Fitting a helical minibinder to a charged, helical surface

A surface crowded with charged and polar side chains poses a chemical problem: these groups are comfortable in water, and a binder that covers them must make up for the water it displaces. The site here is such a surface, mostly helical and rich in acidic residues, with nonpolar side chains among them. It belongs to a Mycobacterium protein annotated as a transposase with a putative helix-turn-helix domain.

Target sequence: MFRLRPTARQHVALAACVDSHRELYNAALQERRDAWAHSKTGINYGDQSAQLSEIRSMRPDQAQWSFSSQQAALRRLNKAFAGFFRRVKAGRTPGYPRFKGKARFDSVQWPKDGDGARWLPDQRRVYLQGIGQVKVHLHRQVQGRVKTIQV

Starting 86-residue minibinder: DEEINKEIDKTIEEIEKLLDKFEKLVDENSGENTKEKYKVKFVLKYVLSLFEDGEYDGHKPTEEQKKKLEESYKRYKELVEKFKKQ

Modelled complex:
């Protein structure tokens, strides 16, 4: 496990990154709710993930971030709905997946090293697209190959 | 400045194309197109939200651009209401 030690400027960029992924998550949640409430239509991860390229081409403020981290945000939403449906099948009456405020959405996941995020062990830094090379404080020596980065 | 205005104009043009597509799908009123209607609706809402603060990345659109964006948002809302009544 390790912690990021960003500069003040990088901290601002990280906050903007988290906010942008939260916005995407909440917009995708709204789409699923609207489709089901009004048309009984199930919108799934594949439907929403297919739209990312078009969204990024029309919103440069979203295109500055990693594509795969945005896919991970949509997968996070998909997991929330899967959990909801499992509880319904078990005969429970769970709450519908909720919109995320800043306090409830505080991390971004880069699921693939080398795609918008890259571990730089020799420099004790991690590169994050849109943020730069962020200093890392290691609690212990990293061994093996890094697959997924979460901030 | 000139680059940002060109980018805004291009975005407005793309919004208008998406509205034309959304209107065609809504007017067809086909159950087979329901997912496509939601996909286009989602992109439109997400792109239009970029201009909700009256600025584009700290830059204020021209009065003509603002008028086009307001007309697009109004058209979007009308099409959404029409879609929801189907």
């Amino acid at each position: 496990m390790f912690r990021l030690r960003p500069t003040a400027r990088q901290h601002v960029a990280l906050a903007a990154c988290v906010d942008s992924h939260r916005e995407l998550y909440n917009a995708a949640l709204q789409e699923r709710r609207d489709a089901w409430a009004h048309s009984k239509t199930g919108i799934n991860y594949g439907d929403q993930s297919a739209q990312l390229s078009e969204i990024r081409s029309m919103r440069p403020d979203q295109a500055q971030w990693s594509f795969s981290s945005q896919q991970a945000a949509l997968r996070r939403l998909n997991k929330a709905f899967a959990g909801f449906f499992r509880r319904v099948k078990a005969g429970r009456t769970p709450g519908y997946p909720r919109f995320k405020g800043k306090a409830r959405f505080d991390s971004v996941q880069w699921p693939k090293d080398g795609d918008g995020a890259r571990w730089l062990p020799d420099q004790r830094r991690v590169y994050l697209q849109g943020i730069g090379q962020v200093k890392v404080h290691l609690h212990r020596q990293v061994q093996g190959r890094v697959k997924t980065i979460q901030v | 400045d000139e680059e940002i205005n060109k980018e805004i104009d291009k975005t407005i043009e793309e919004i208008e194309k998406l509205l034309d597509k959304f209107e065609k799908l809504v007017d067809e009123n086909s159950g087979e197109n329901t997912k496509e209607k939601y996909k286009v609706k989602f992109v439109l809402k997400y792109v239009l939200s970029l201009f909700e603060d009256g600025e584009y990345d700290g830059h204020k659109p021209t009065e003509e651009q603002k008028k086009k964006l307001e007309e697009s948002y109004k058209r979007y809302k009308e099409l959404v209401e029409k879609f929801k009544k189907q």

All structures and effects described here are computational predictions, and none has been confirmed by experiment. Each round makes a mutation in the running best, initially the starting design, and is judged against it.

Round 1. K84->L is predicted to leave binding about the same. The lysine, on the binder's third helix, rests against target H38, and leucine does likewise. The contact apparently does not depend on a positive charge. The starting design remains the running best.

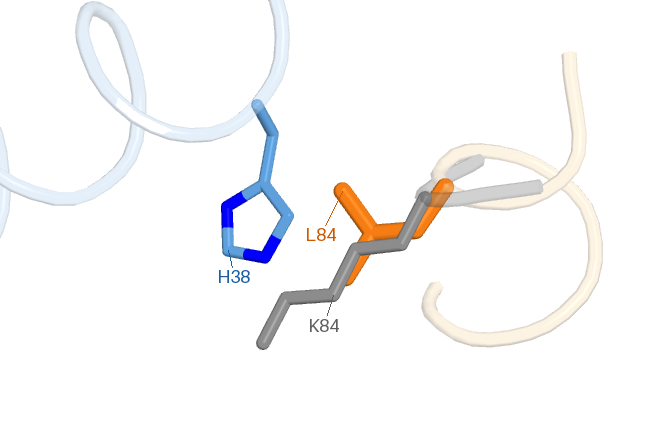
K84->L beside target H38, with the old side chain in gray, the new one in orange and target residues in blue. In every panel, a dashed line is a polar contact in that particular model; only those that persist from model to model count as bonds in the text.

Round 2. With K35->Q, the binder is predicted to bind more weakly. K35, on its second helix, lies against target T41 and D47, forming a salt bridge with D47 and a hydrogen bond to the backbone of target G42. The variant cannot be placed reliably, but neutral glutamine could not keep the salt bridge, a likely cost. Lysine stays.

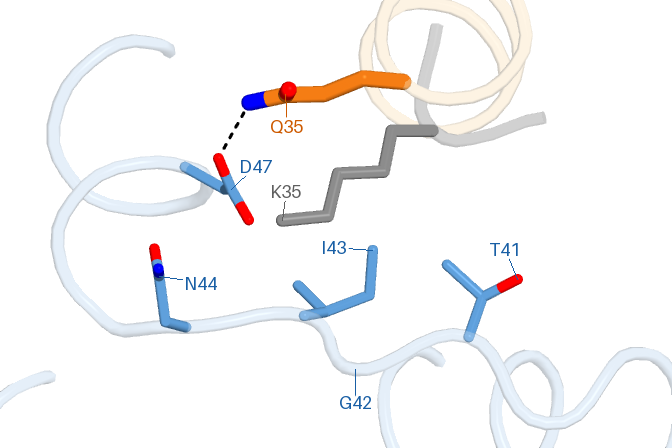
K35->Q with target T41, G42, I43, N44 and D47.

Round 3. K35->Y is predicted to impair binding, and again the binder's position is uncertain. Tyrosine offers more surface and a hydroxyl, but no charge to pair with target D47. The two substitutions together suggest that lysine's flexible, positive tip matters here, and it is retained.

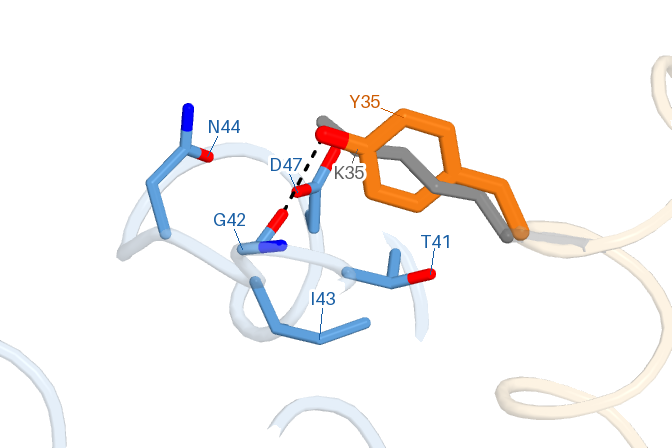
K35->Y with target T41, G42, I43, N44 and D47.

Round 4. V43->I has essentially no predicted effect on binding. Both side chains reach from the second helix to target E54. Elsewhere, binder L18 loses contact with target M58, and binder F42 with target Q51. The extra carbon seems tolerated without adding anything, so the mutation is set aside.

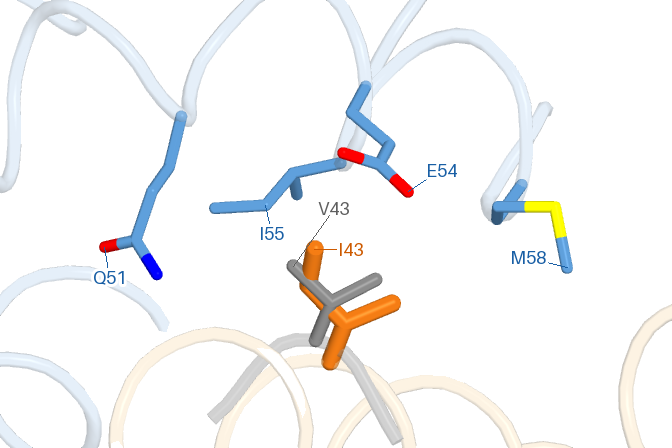
V43->I near target Q51, E54, I55 and M58.

Round 5. Y38->R is predicted to destabilize the complex severely. The tyrosine, on the second helix, covers target D34, A35 and S39 and hydrogen-bonds to S39. Arginine might seem a natural partner for D34, yet no dependable binding arrangement emerges. Perhaps a long, charged chain cannot replace a ring lying against this patch. The running best is unchanged.

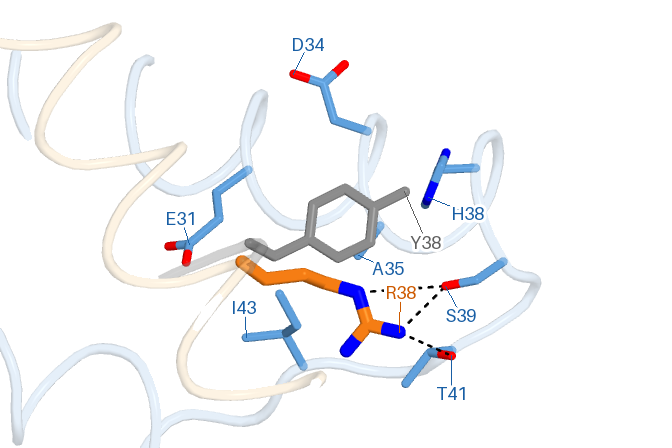
Y38->R with target E31, D34, A35, H38, S39, T41 and I43.

Round 6. I15->V leaves predicted binding roughly where it was. On the first helix, either residue only grazes target M58. Binder E7 gains a contact with target P60, and binder T11 a hydrogen bond to the M58 backbone, but these bring no net benefit. Isoleucine is kept.

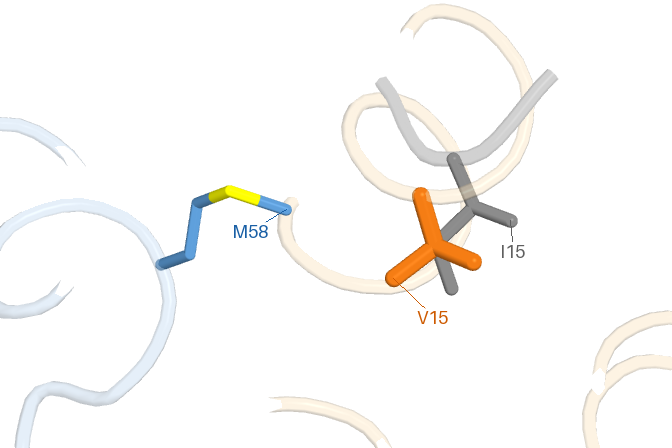
I15->V beside target M58.

Round 7. After F42->E, the binder is predicted to bind much more weakly. F42 projects from the second helix among target A27, A28, E31, Q51 and I55. The variant has no trustworthy placement, but glutamate would remove the ring from nonpolar neighbors and put a negative charge near E31, both plausibly costly. The mutation is dropped.

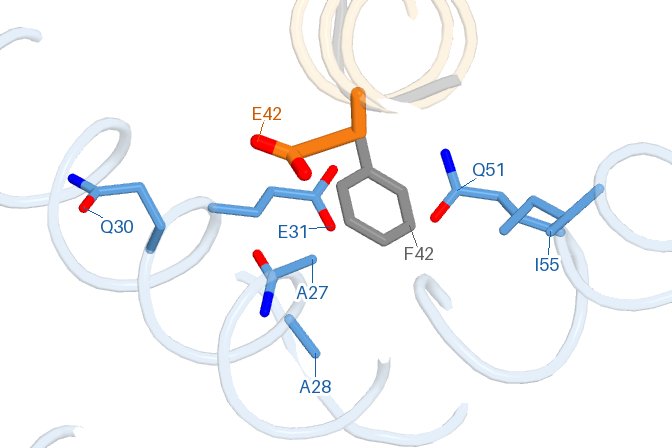
F42->E laid onto the earlier design's pose, with target A27, A28, Q30, E31, Q51 and I55.

Round 8. Y38->H is predicted to stabilize the complex. Histidine keeps the contacts with target A35 and S39, including the hydrogen bond, gives up D34, and reaches T41 and the target's own H38. Binder K41 loses its salt bridge to target D34, while binder Y56 meets target P60. A smaller polar ring may fit this patch better than either tyrosine or a long arginine. This design becomes the running best.

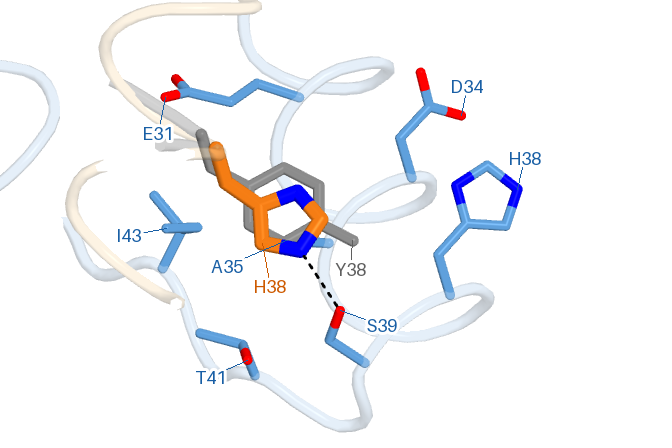
Y38->H with target E31, D34, A35, H38, S39, T41 and I43.

Round 9. F42->H is predicted to impair binding. Histidine still touches target A27 and E31 but loses A28, Q51 and I55. New contacts, binder E7 with target P60 and a salt bridge from binder K45 to target D34, do not make up the difference. A ring alone seems insufficient here without phenylalanine's size and hydrophobicity, so F42 stays.

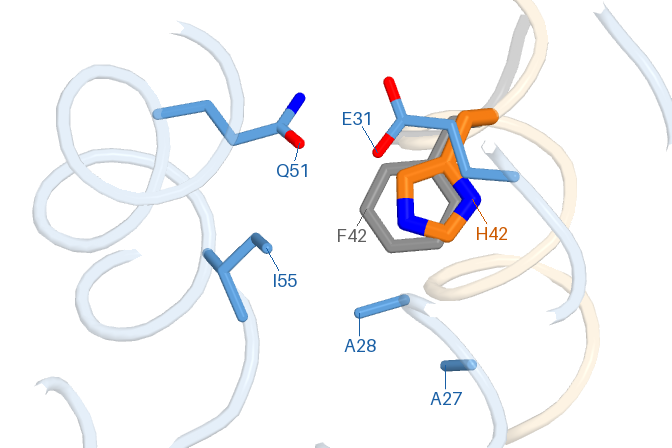
F42->H with target A27, A28, E31, Q51 and I55.

Round 10. F42->R is predicted to destabilize the complex greatly and is not kept. Arginine could in principle pair with target E31, but the variant finds no well-defined position. Losing the ring's packing against the target's alanines and I55 probably outweighs any such attraction.

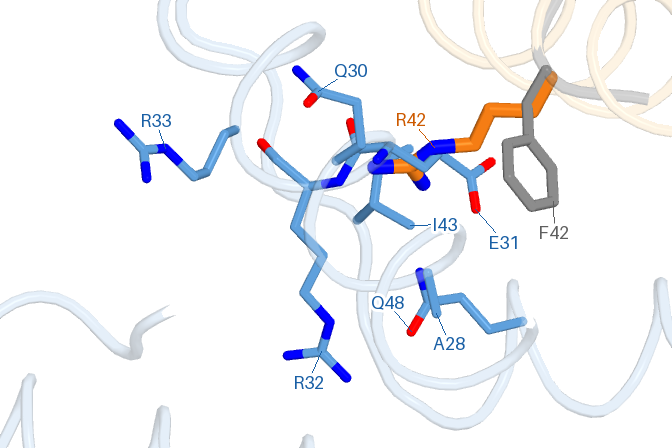
F42->R laid onto the earlier design's pose, near target A28, Q30, E31, R32, R33, I43 and Q48.

Round 11. The F42->K variant is predicted to bind far more weakly, and its placement is also unreliable. Charges of both signs have now fared badly here, which points to a need for nonpolar bulk. Phenylalanine remains.

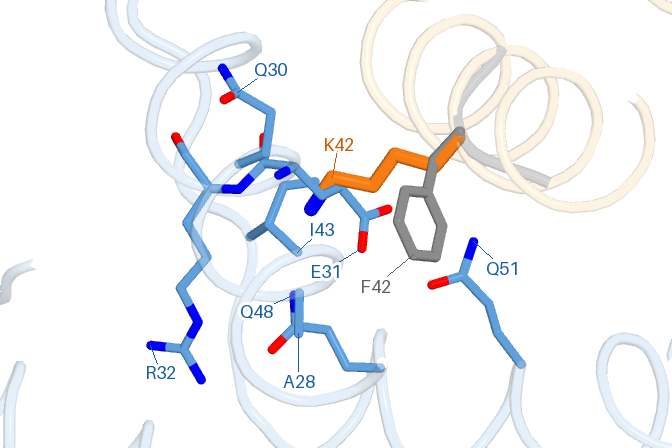
F42->K laid onto the earlier design's pose, near target A28, Q30, E31, R32, I43, Q48 and Q51.

Round 12. L50->G is predicted to improve binding. Leucine, on the second helix, leans on target R59, whereas glycine hardly reaches it. Meanwhile, binder V43 gains a contact with target Q51. Glycine usually costs helix stability, and the contacts do not fully explain the gain, though removing bulk may let the helix settle better. The running best now carries Y38->H + L50->G.

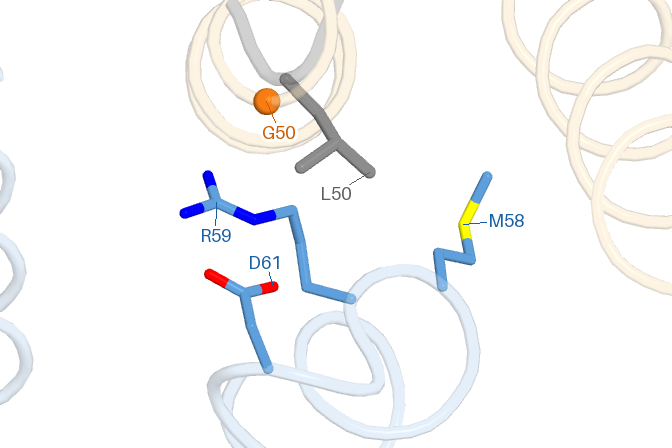
L50->G near target M58, R59 and D61.

Round 13. F42->R, repeated on this new background, is again predicted to impair binding severely. The phenylalanine still contacts target A27, A28, E31, Q51 and I55, and its replacement leaves the binding geometry unresolved. Trimming binder position 50 has evidently not eased the need for this ring, which stays.

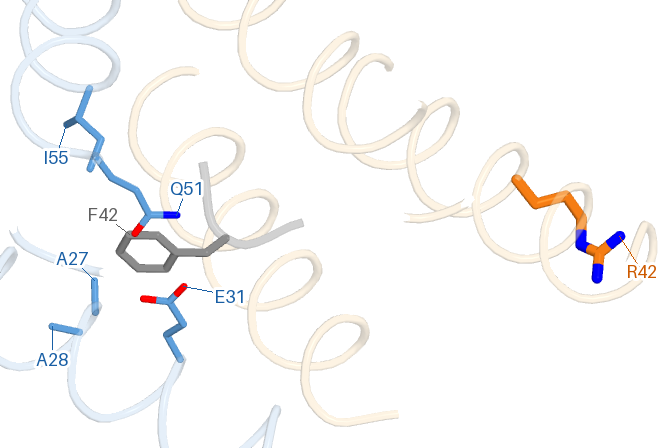
F42->R laid onto the earlier design's pose, with target A27, A28, E31, Q51 and I55.

Round 14. V43->D is predicted to destabilize the complex sharply. Valine sits against target Q51 and E54, and the aspartate variant cannot be positioned with confidence. Since isoleucine was tolerated, the likely trouble is a negative charge pressed against E54 and partly shut off from water. Valine is retained.

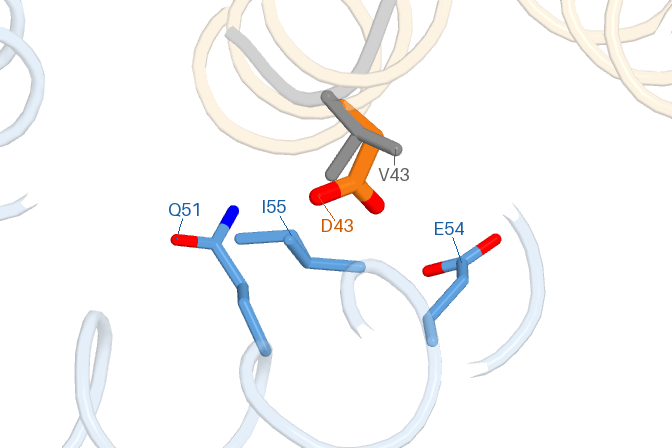
V43->D with target Q51, E54 and I55.

Round 15. With F83->E, the binder is predicted to bind more weakly. This third-helix phenylalanine only brushes target S39, and glutamate makes no consistent contact with the target. Binder H38 also stops packing against S39, so F83 may act indirectly by supporting that part of the interface. The mutation is discarded.

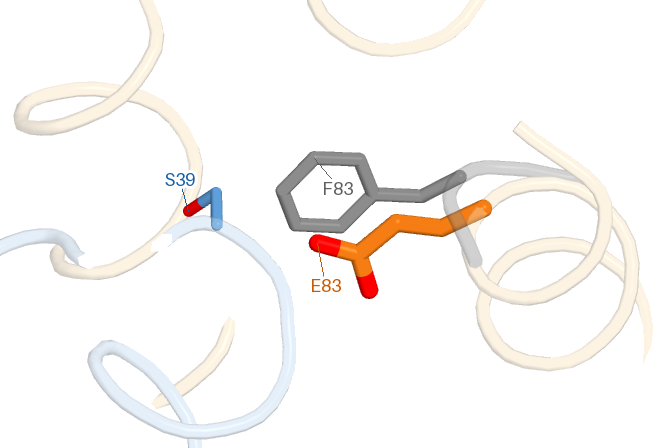
F83->E beside target S39.

Round 16. The Y46->F variant is predicted to bind more tightly. Both rings extend from the second helix to target E23, L24, A27, I55 and Q62, and the backbone hydrogen bond to target R59 persists. Removing the hydroxyl sacrifices a hydrogen bond to Q62, while the ring picks up packing against R59. That hydrogen bond may not have repaid the cost of taking the hydroxyl out of water. The mutation joins the running best.

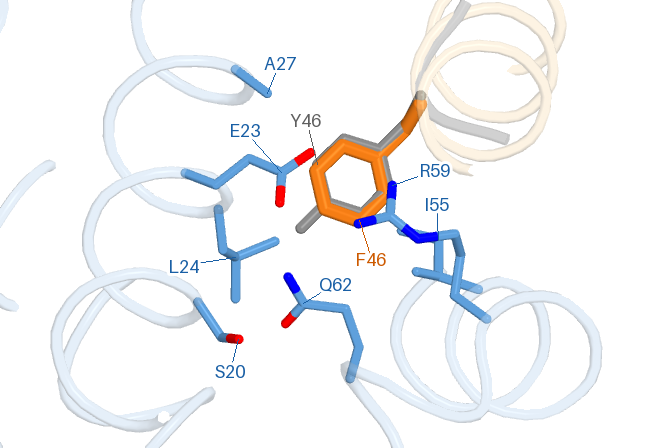
Y46->F with target S20, E23, L24, A27, I55, R59 and Q62.

Round 17. H38->L in the binder is predicted to impair binding. Leucine keeps target A35 and T41 but loses both the packing and the hydrogen bond with S39. Binder K35 also packs less against target D47. Nonpolar bulk alone seems a poor substitute for a compact ring that can hydrogen-bond, so histidine stays.

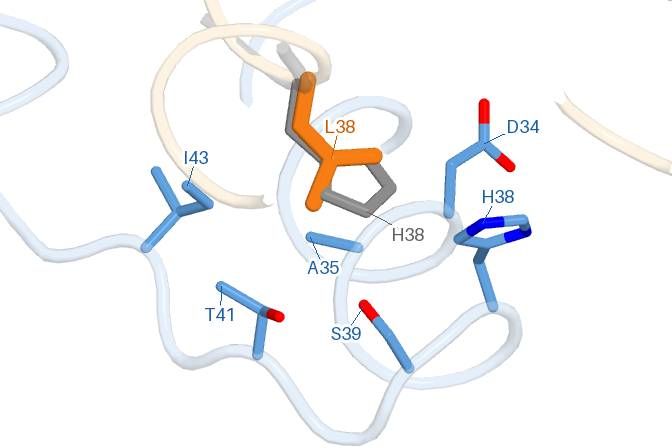
Binder H38->L with target D34, A35, H38, S39, T41 and I43.

The best design overall carries Y38->H + L50->G + Y46->F. It is predicted to bind much more tightly than the starting design, with a confidently modelled interface.

Final sequence: DEEINKEIDKTIEEIEKLLDKFEKLVDENSGENTKEKHKVKFVLKFVLSGFEDGEYDGHKPTEEQKKKLEESYKRYKELVEKFKKQ

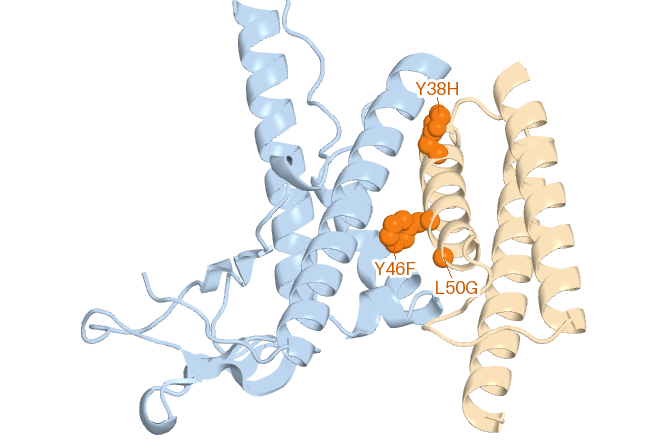
The final complex, with the target in pale blue, the binder in pale orange and the side chains that differ from the start as orange spheres.

For this target, the predictions favor an interface carried by the binder's second helix, with two nonpolar rings at its center: F42 against target A27, A28 and I55, and F46 against target L24, A27 and I55. Beside them, binder position 43 suits a branched nonpolar residue, valine or isoleucine. Polar recognition comes from binder K35, paired with target D47, and from a compact, hydrogen-bonding histidine at binder position 38, facing target S39. Glycine is preferred to leucine at binder position 50, and F83 is worth keeping despite its marginal direct contact.

The final model also shows binder K39 and K41 forming salt bridges with target D47 and D34, respectively, and binder T11, E14, L18 and V47 gathered around target M58, though no round tests these positions.

The predictions argue against a charge or a smaller polar ring at binder position 42, an acid at 43 or 83, arginine or leucine at 38, and loss of the charge at 35. Even on this acidic surface, they favor keeping a well-fitted ring over trading it for a positive charge.